Side-chain swaps in a minibinder against a Clostridium tyrobutyricum FlxA-like protein

The target, an FlxA-like family protein or possibly one domain of it: MINSISSSGANIIIDNKNQKSSDNQVKILHHQEMAVQKQIESIKQNDKMDIKTKQELIKPLESQIQSIESQIQ

The starting minibinder, 81 residues long: SARIRIAIEVALEYAIAEFRKERGIPPERKARVAREAERAVRRRDYARAIRLLRENSLKPSEFDRKAMRLLERLLRRLEAQ

Folding the sequences together gives this model.
């Protein structure tokens, strides 16, 4: 429903659409964060990979998580 | 707040998806528990969803255990509001 209270139904509707779009974007970002966390765990559990290689693969993934968390803020 | 609730719901959607992939659980029980957890999330009964997954997982990974601890912390923050 678009509308409208005397302080502006258009404002209320625009705010609700922006809130839902923002909530959907936050939801997408949380899904991306969980997927990256799972990738990190998979790398940590790979017994065929030496620790230096694990660190090199995990470091950019941790940076990606920090970027995602910043966008959620 | 809505931000904490969204985080809980996304983490639970992920945890339910991982539960559906878990091997060793009788398939009919696994499907029933997953559906019940999804219903609990829709009703915002997050404690029930968490309990259903925790009590019925046979061999949770370390990631799954960390996810459950995070969910419990987030739920406590939501309930404190």

The site is a helical stretch of the target from Ser22 to Gln45, with Ile72 nearby. Binder helix 1 runs along target Asp23 to Lys38, and binder helix 4 meets Met34 to Lys44. All structures and changes in binding here are computed predictions, with no measurement behind them. Each variant is made from, and compared with, the incumbent, the best design so far. Swapped residues are always the binder's.

The first variant changes arginine 3 to serine and arginine 43 to alanine. Arg3 grazes target Ile72 and Gln73, while Arg43, on helix 2, has no lasting target contact. The pair ranks worse and yields no reliable bound structure. Such sparse contacts do little to explain why.

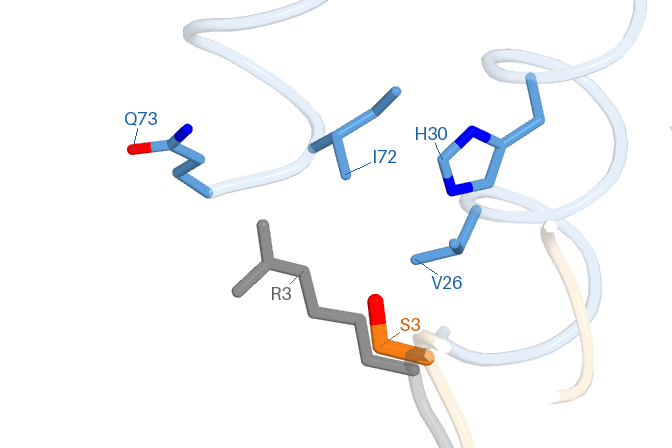
Arginine 3 to serine, with the old side chain gray, the new one orange and target Val26, His30, Ile72 and Gln73 blue. Here and below, any dashes link polar atoms that lie close in one sampled model; a bond that most other predictions lack is treated as absent in the text.

Next come glutamate 13 to isoleucine and glutamate 18 to methionine, on helix 1. Glu13 forms a salt bridge with target Lys27 and rests against and hydrogen-bonds to His31, while Glu18 pairs with target Lys38. This variant is inferior by the score, and its placement is uncertain. Removing both negative charges opposite lysines may be the cost.

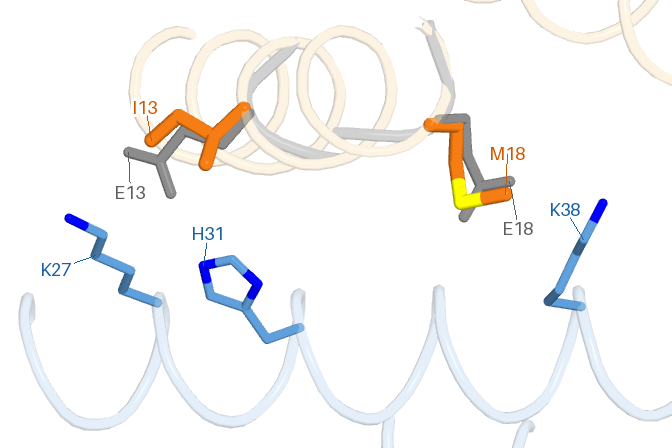
Glutamate 13 to isoleucine and glutamate 18 to methionine, overlaid on the incumbent's pose beside target Lys27, His31 and Lys38.

On helix 4, glutamate 62 to tyrosine accompanies phenylalanine 63 to lysine. Glu62 brushes target Glu41 and Gln45, and Phe63 lies against target Met34, Gln37, Lys38 and Glu41. The result ranks worse, without a dependable pose. A flexible, charged lysine probably substitutes poorly for a ring that covers methionine and the carbon stems of polar side chains.

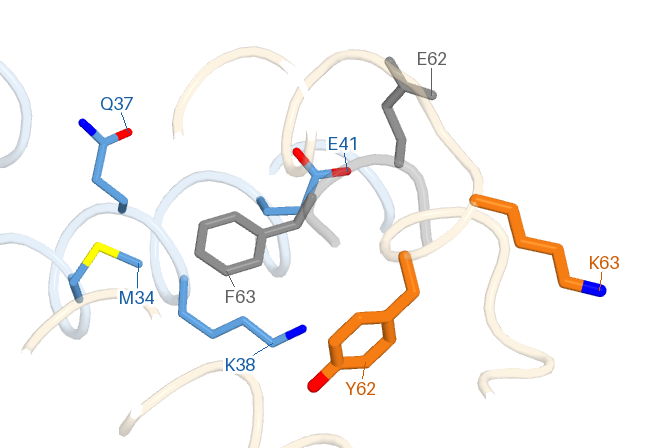
Glutamate 62 to tyrosine and phenylalanine 63 to lysine, overlaid near target Met34, Gln37, Lys38 and Glu41.

Glutamate 18 to isoleucine with phenylalanine 63 to methionine alters two neighbors of target Lys38, its salt-bridge partner and the ring beside it. By the score this is inferior, and no clear complex emerges. Keeping position 63 nonpolar is not enough here, although the lost charge could be responsible.

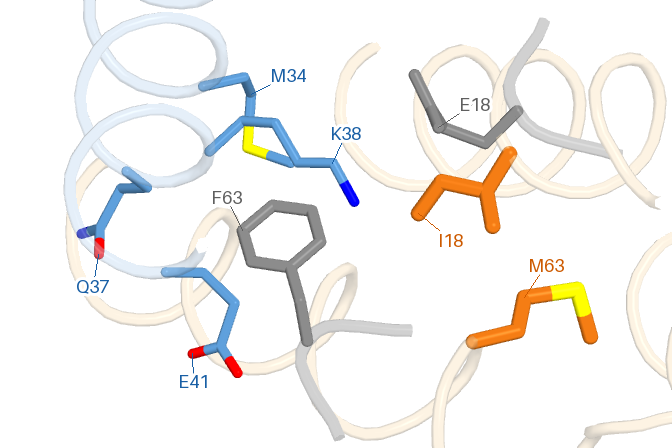
Glutamate 18 to isoleucine and phenylalanine 63 to methionine, overlaid near target Met34, Gln37, Lys38 and Glu41.

Another variant takes glutamate 13 to leucine and serine 61 to glutamine. Glu13 engages target Lys27 and His31, whereas Ser61 sits in a loop with no regular target partner. It ranks worse and cannot be placed reliably. Leucine may suit those polar neighbors poorly, or the loop may prefer serine.

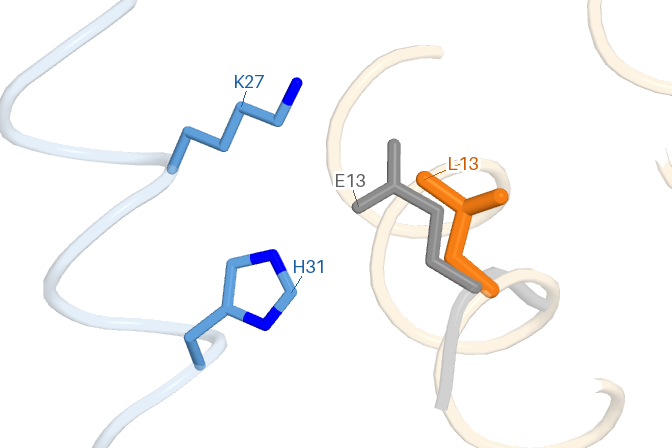
Glutamate 13 to leucine, overlaid beside target Lys27 and His31.

Isoleucine 6 to valine and valine 10 to serine both fall on helix 1. Ile6 leans on target Asp23 and Lys27, and Val10 on target Lys27, His30 and His31. The incumbent is superior by the score, and the variant's pose is unresolved. Both swaps trim nonpolar surface, which plausibly loosens the fit between helices.

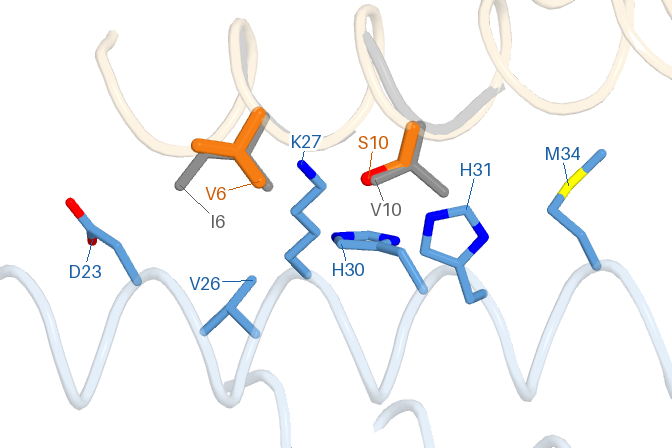
Isoleucine 6 to valine and valine 10 to serine, overlaid near target Asp23, Lys27, His30 and His31.

Alanine 7 to asparagine is paired with phenylalanine 63 to lysine. Ala7 touches target His30, and Phe63 covers the patch around target Met34. The combination ranks worse, with no trustworthy structure. Lys63 has now appeared in two losing variants, which suggests the ring matters, though asparagine could also crowd His30.

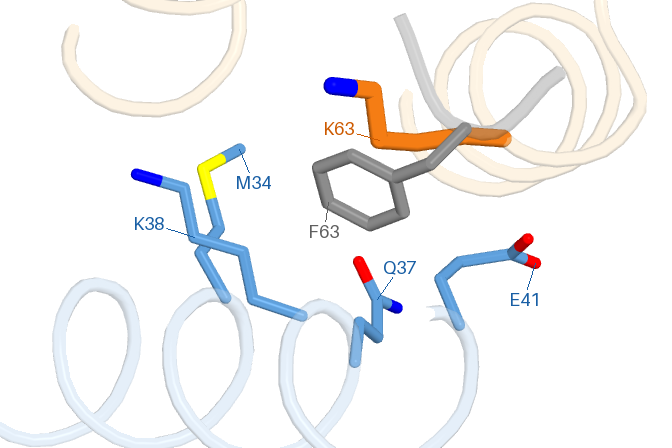
Phenylalanine 63 to lysine, with target Met34, Gln37, Lys38 and Glu41.

Isoleucine 6 to asparagine and phenylalanine 63 to arginine change the packing at both ends of the site, around target Asp23 and Lys27 and from Met34 to Glu41. This is inferior by the score, and its contacts are uncertain. Both nonpolar contacts turn polar, and arginine may also be repelled by target Lys38.

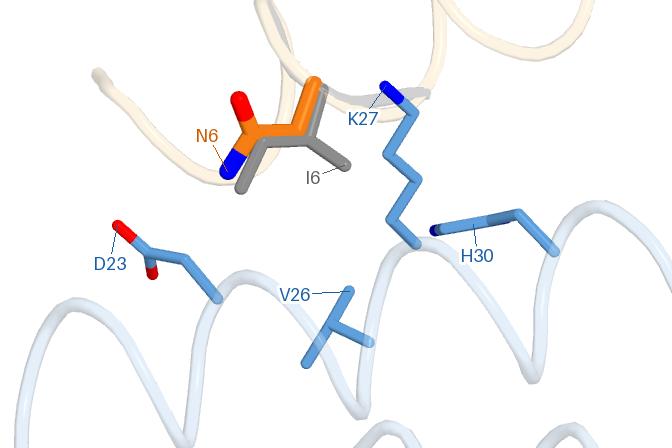
Isoleucine 6 to asparagine, overlaid near target Asp23, Val26, Lys27 and His30.

Isoleucine 6 to leucine is a lone swap at the contact with target Asp23 and Lys27. It ranks worse and leaves the binder without a settled position. The two side chains match in size and are similarly nonpolar, so shape probably matters, with isoleucine's branch near the backbone fitting better.

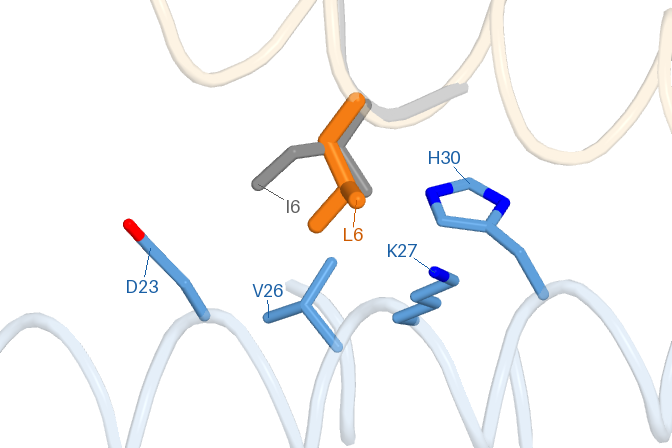
Isoleucine 6 to leucine, overlaid near target Asp23, Val26, Lys27 and His30.

Glutamate 13 to glycine is also a lone swap, at the residue bonded to target Lys27 and His31. It ranks better and replaces the starting design as the incumbent. Gly13 makes no persistent target contact, and binder Lys21 now sits near the like-charged target Lys38. These contacts do not explain the gain, but the Glu13 salt bridge is evidently dispensable in the model.

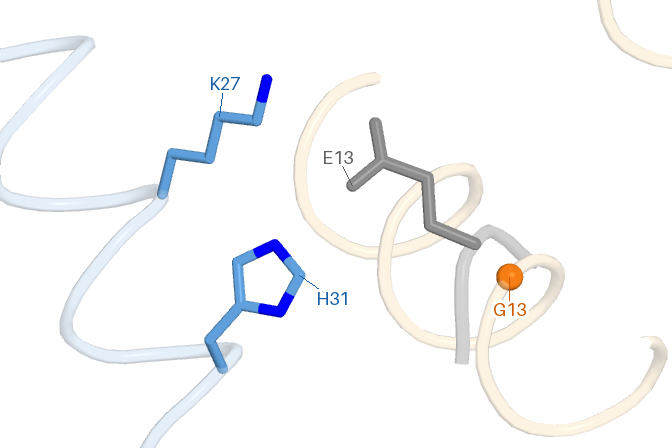
Glutamate 13 to glycine, with target Lys27 and His31.

Tyrosine 14 to tryptophan comes with lysine 66 to leucine. Tyr14, on helix 1, hydrogen-bonds to the backbone of target His31 and lies against His31, Met34 and Lys38. Lys66, on helix 4, forms a salt bridge with target Glu41, close to Lys44. The variant is far inferior by the score, with no convincing pose. The lost ion pair, the larger ring or both could be at fault.

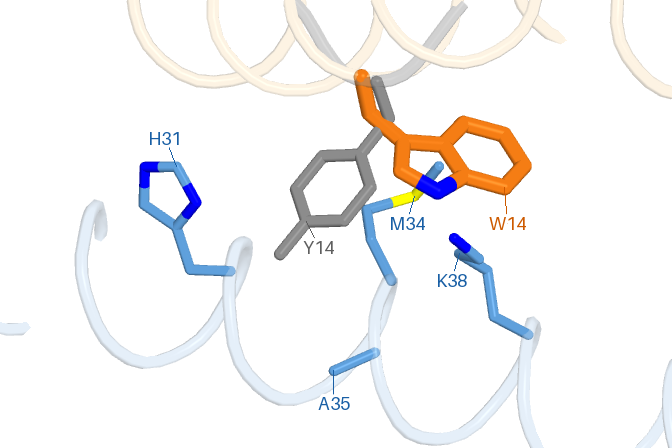
Tyrosine 14 to tryptophan, overlaid near target His31, Met34, Ala35 and Lys38.

The next swaps are isoleucine 6 to lysine and alanine 11 to isoleucine. Ile6 still meets target Asp23 and Lys27, and Ala11 only just reaches target Met34. Together they rank far worse, and the complex is poorly defined. Lys6 would put positive charge beside target Lys27, while Ile11 may be too bulky.

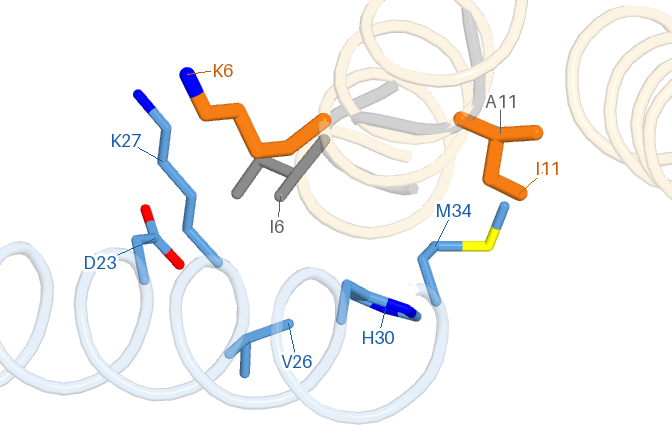
Isoleucine 6 to lysine and alanine 11 to isoleucine, overlaid near target Asp23, Val26, Lys27, His30 and Met34.

Isoleucine 8 to methionine, on helix 1, joins aspartate 64 to alanine, on helix 4. Neither old residue contacts the target consistently. This variant is far superior by the score and becomes the incumbent, retaining Gly13. The new residues lack steady target contacts too, so the interface offers no direct explanation. Methionine and alanine both favor helices and may stabilize the binder's fold, but their contributions cannot be separated.

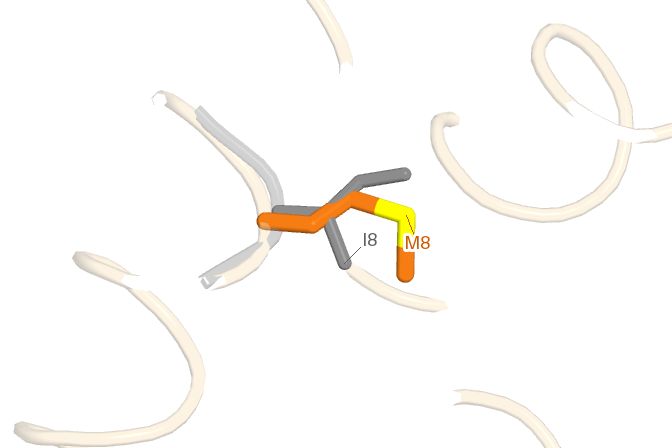
Isoleucine 8 to methionine, with no target residue close enough to draw.

Alanine 11 to glycine and glutamate 18 to isoleucine follow. Ala11 now rests on target Met34, and Glu18 keeps its salt bridge to target Lys38. The variant ranks far worse and has no reliable placement. Every variant replacing Glu18 has lost, which points to that bridge, though always alongside another swap. Here glycine could also weaken the helix.

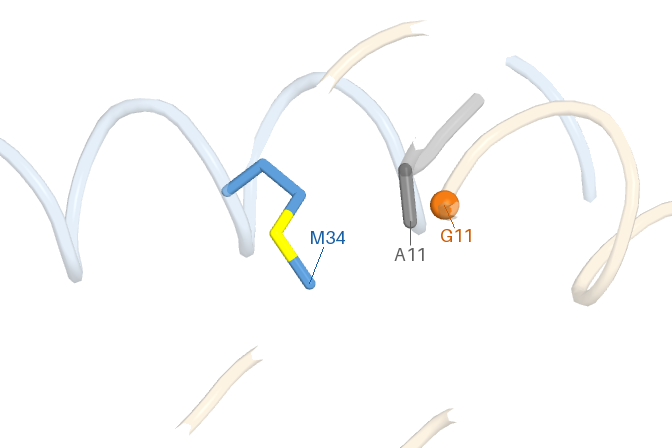
Alanine 11 to glycine, with target Met34.

Glycine 13 to glutamate, a return to the starting residue, is combined with tyrosine 14 to tryptophan. Gly13 has no regular partner, while Tyr14 touches target His31 and Met34 and hydrogen-bonds to the His31 backbone. The pair ranks better, and both swaps pass into the incumbent. Trp14 hydrogen-bonds to target His31 and spreads over Met34, Ala35 and Lys38. Glu13 merely skims His31, without its old salt bridge, and binder Ala11 loses contact with Met34. The broader ring may supply the gain, though it is not tested alone. Its earlier loss may therefore reflect Leu66 or the different surrounding sequence.

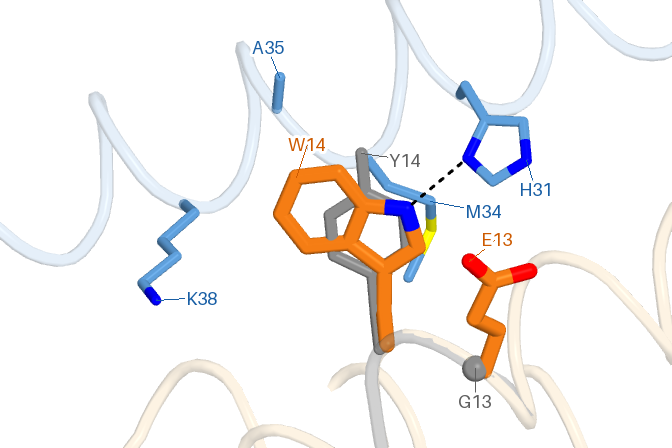
Glycine 13 to glutamate and tyrosine 14 to tryptophan, with target His31, Met34, Ala35 and Lys38.

Isoleucine 6 to serine goes with alanine 7 to isoleucine. Ile6 now spans target Asp23, Val26 and Lys27, and Ala7 meets target His30. By the score, the variant is far inferior. Ser6 keeps only Lys27, Ile7 still touches His30, and binder Glu9 gains a salt bridge to target Lys27. That new pair apparently cannot offset the lost packing at position 6 or possible crowding at position 7.

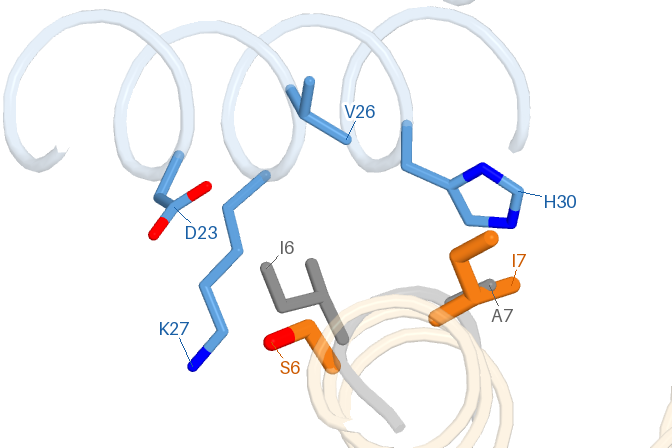
Isoleucine 6 to serine and alanine 7 to isoleucine, with target Asp23, Val26, Lys27 and His30.

The best design overall is the remaining incumbent: SARIRIAMEVALEWAIAEFRKERGIPPERKARVAREAERAVRRRDYARAIRLLRENSLKPSEFARKAMRLLERLLRRLEAQ

It carries isoleucine 8 to methionine, tyrosine 14 to tryptophan and aspartate 64 to alanine, with position 13 back at glutamate. It ranks far better than the start, and its interface is predicted with confidence.

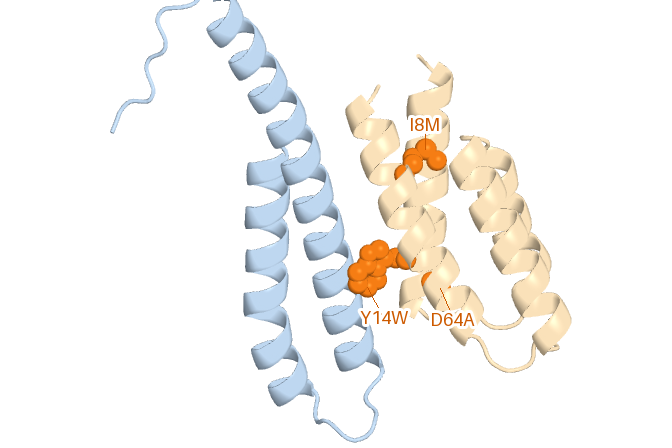
The final complex, with the target pale blue, the binder pale orange and the side chains that differ from the start as orange spheres.

Against this target, the predictions favor a closely fitted nonpolar stripe on binder helix 1: isoleucine at 6 against target Asp23, Val26 and Lys27, a small alanine at 7 against His30, and valine at 10 against His30 and His31. They favor aromatic rings, binder Trp14 and Phe63, around target Met34 and Lys38, flanked by an acid at binder position 18 for target Lys38 and a base at 66 for target Glu41. Away from the interface, they prefer binder Met8 and Ala64 as a pair.

The predictions disfavor replacing Ile6, even with leucine. With less certainty, because the swaps come in pairs, they also disfavor positive charge at 63, nonpolar replacements at 18 or 66, and bulky nonpolar residues at 13, a position that needs no salt bridge.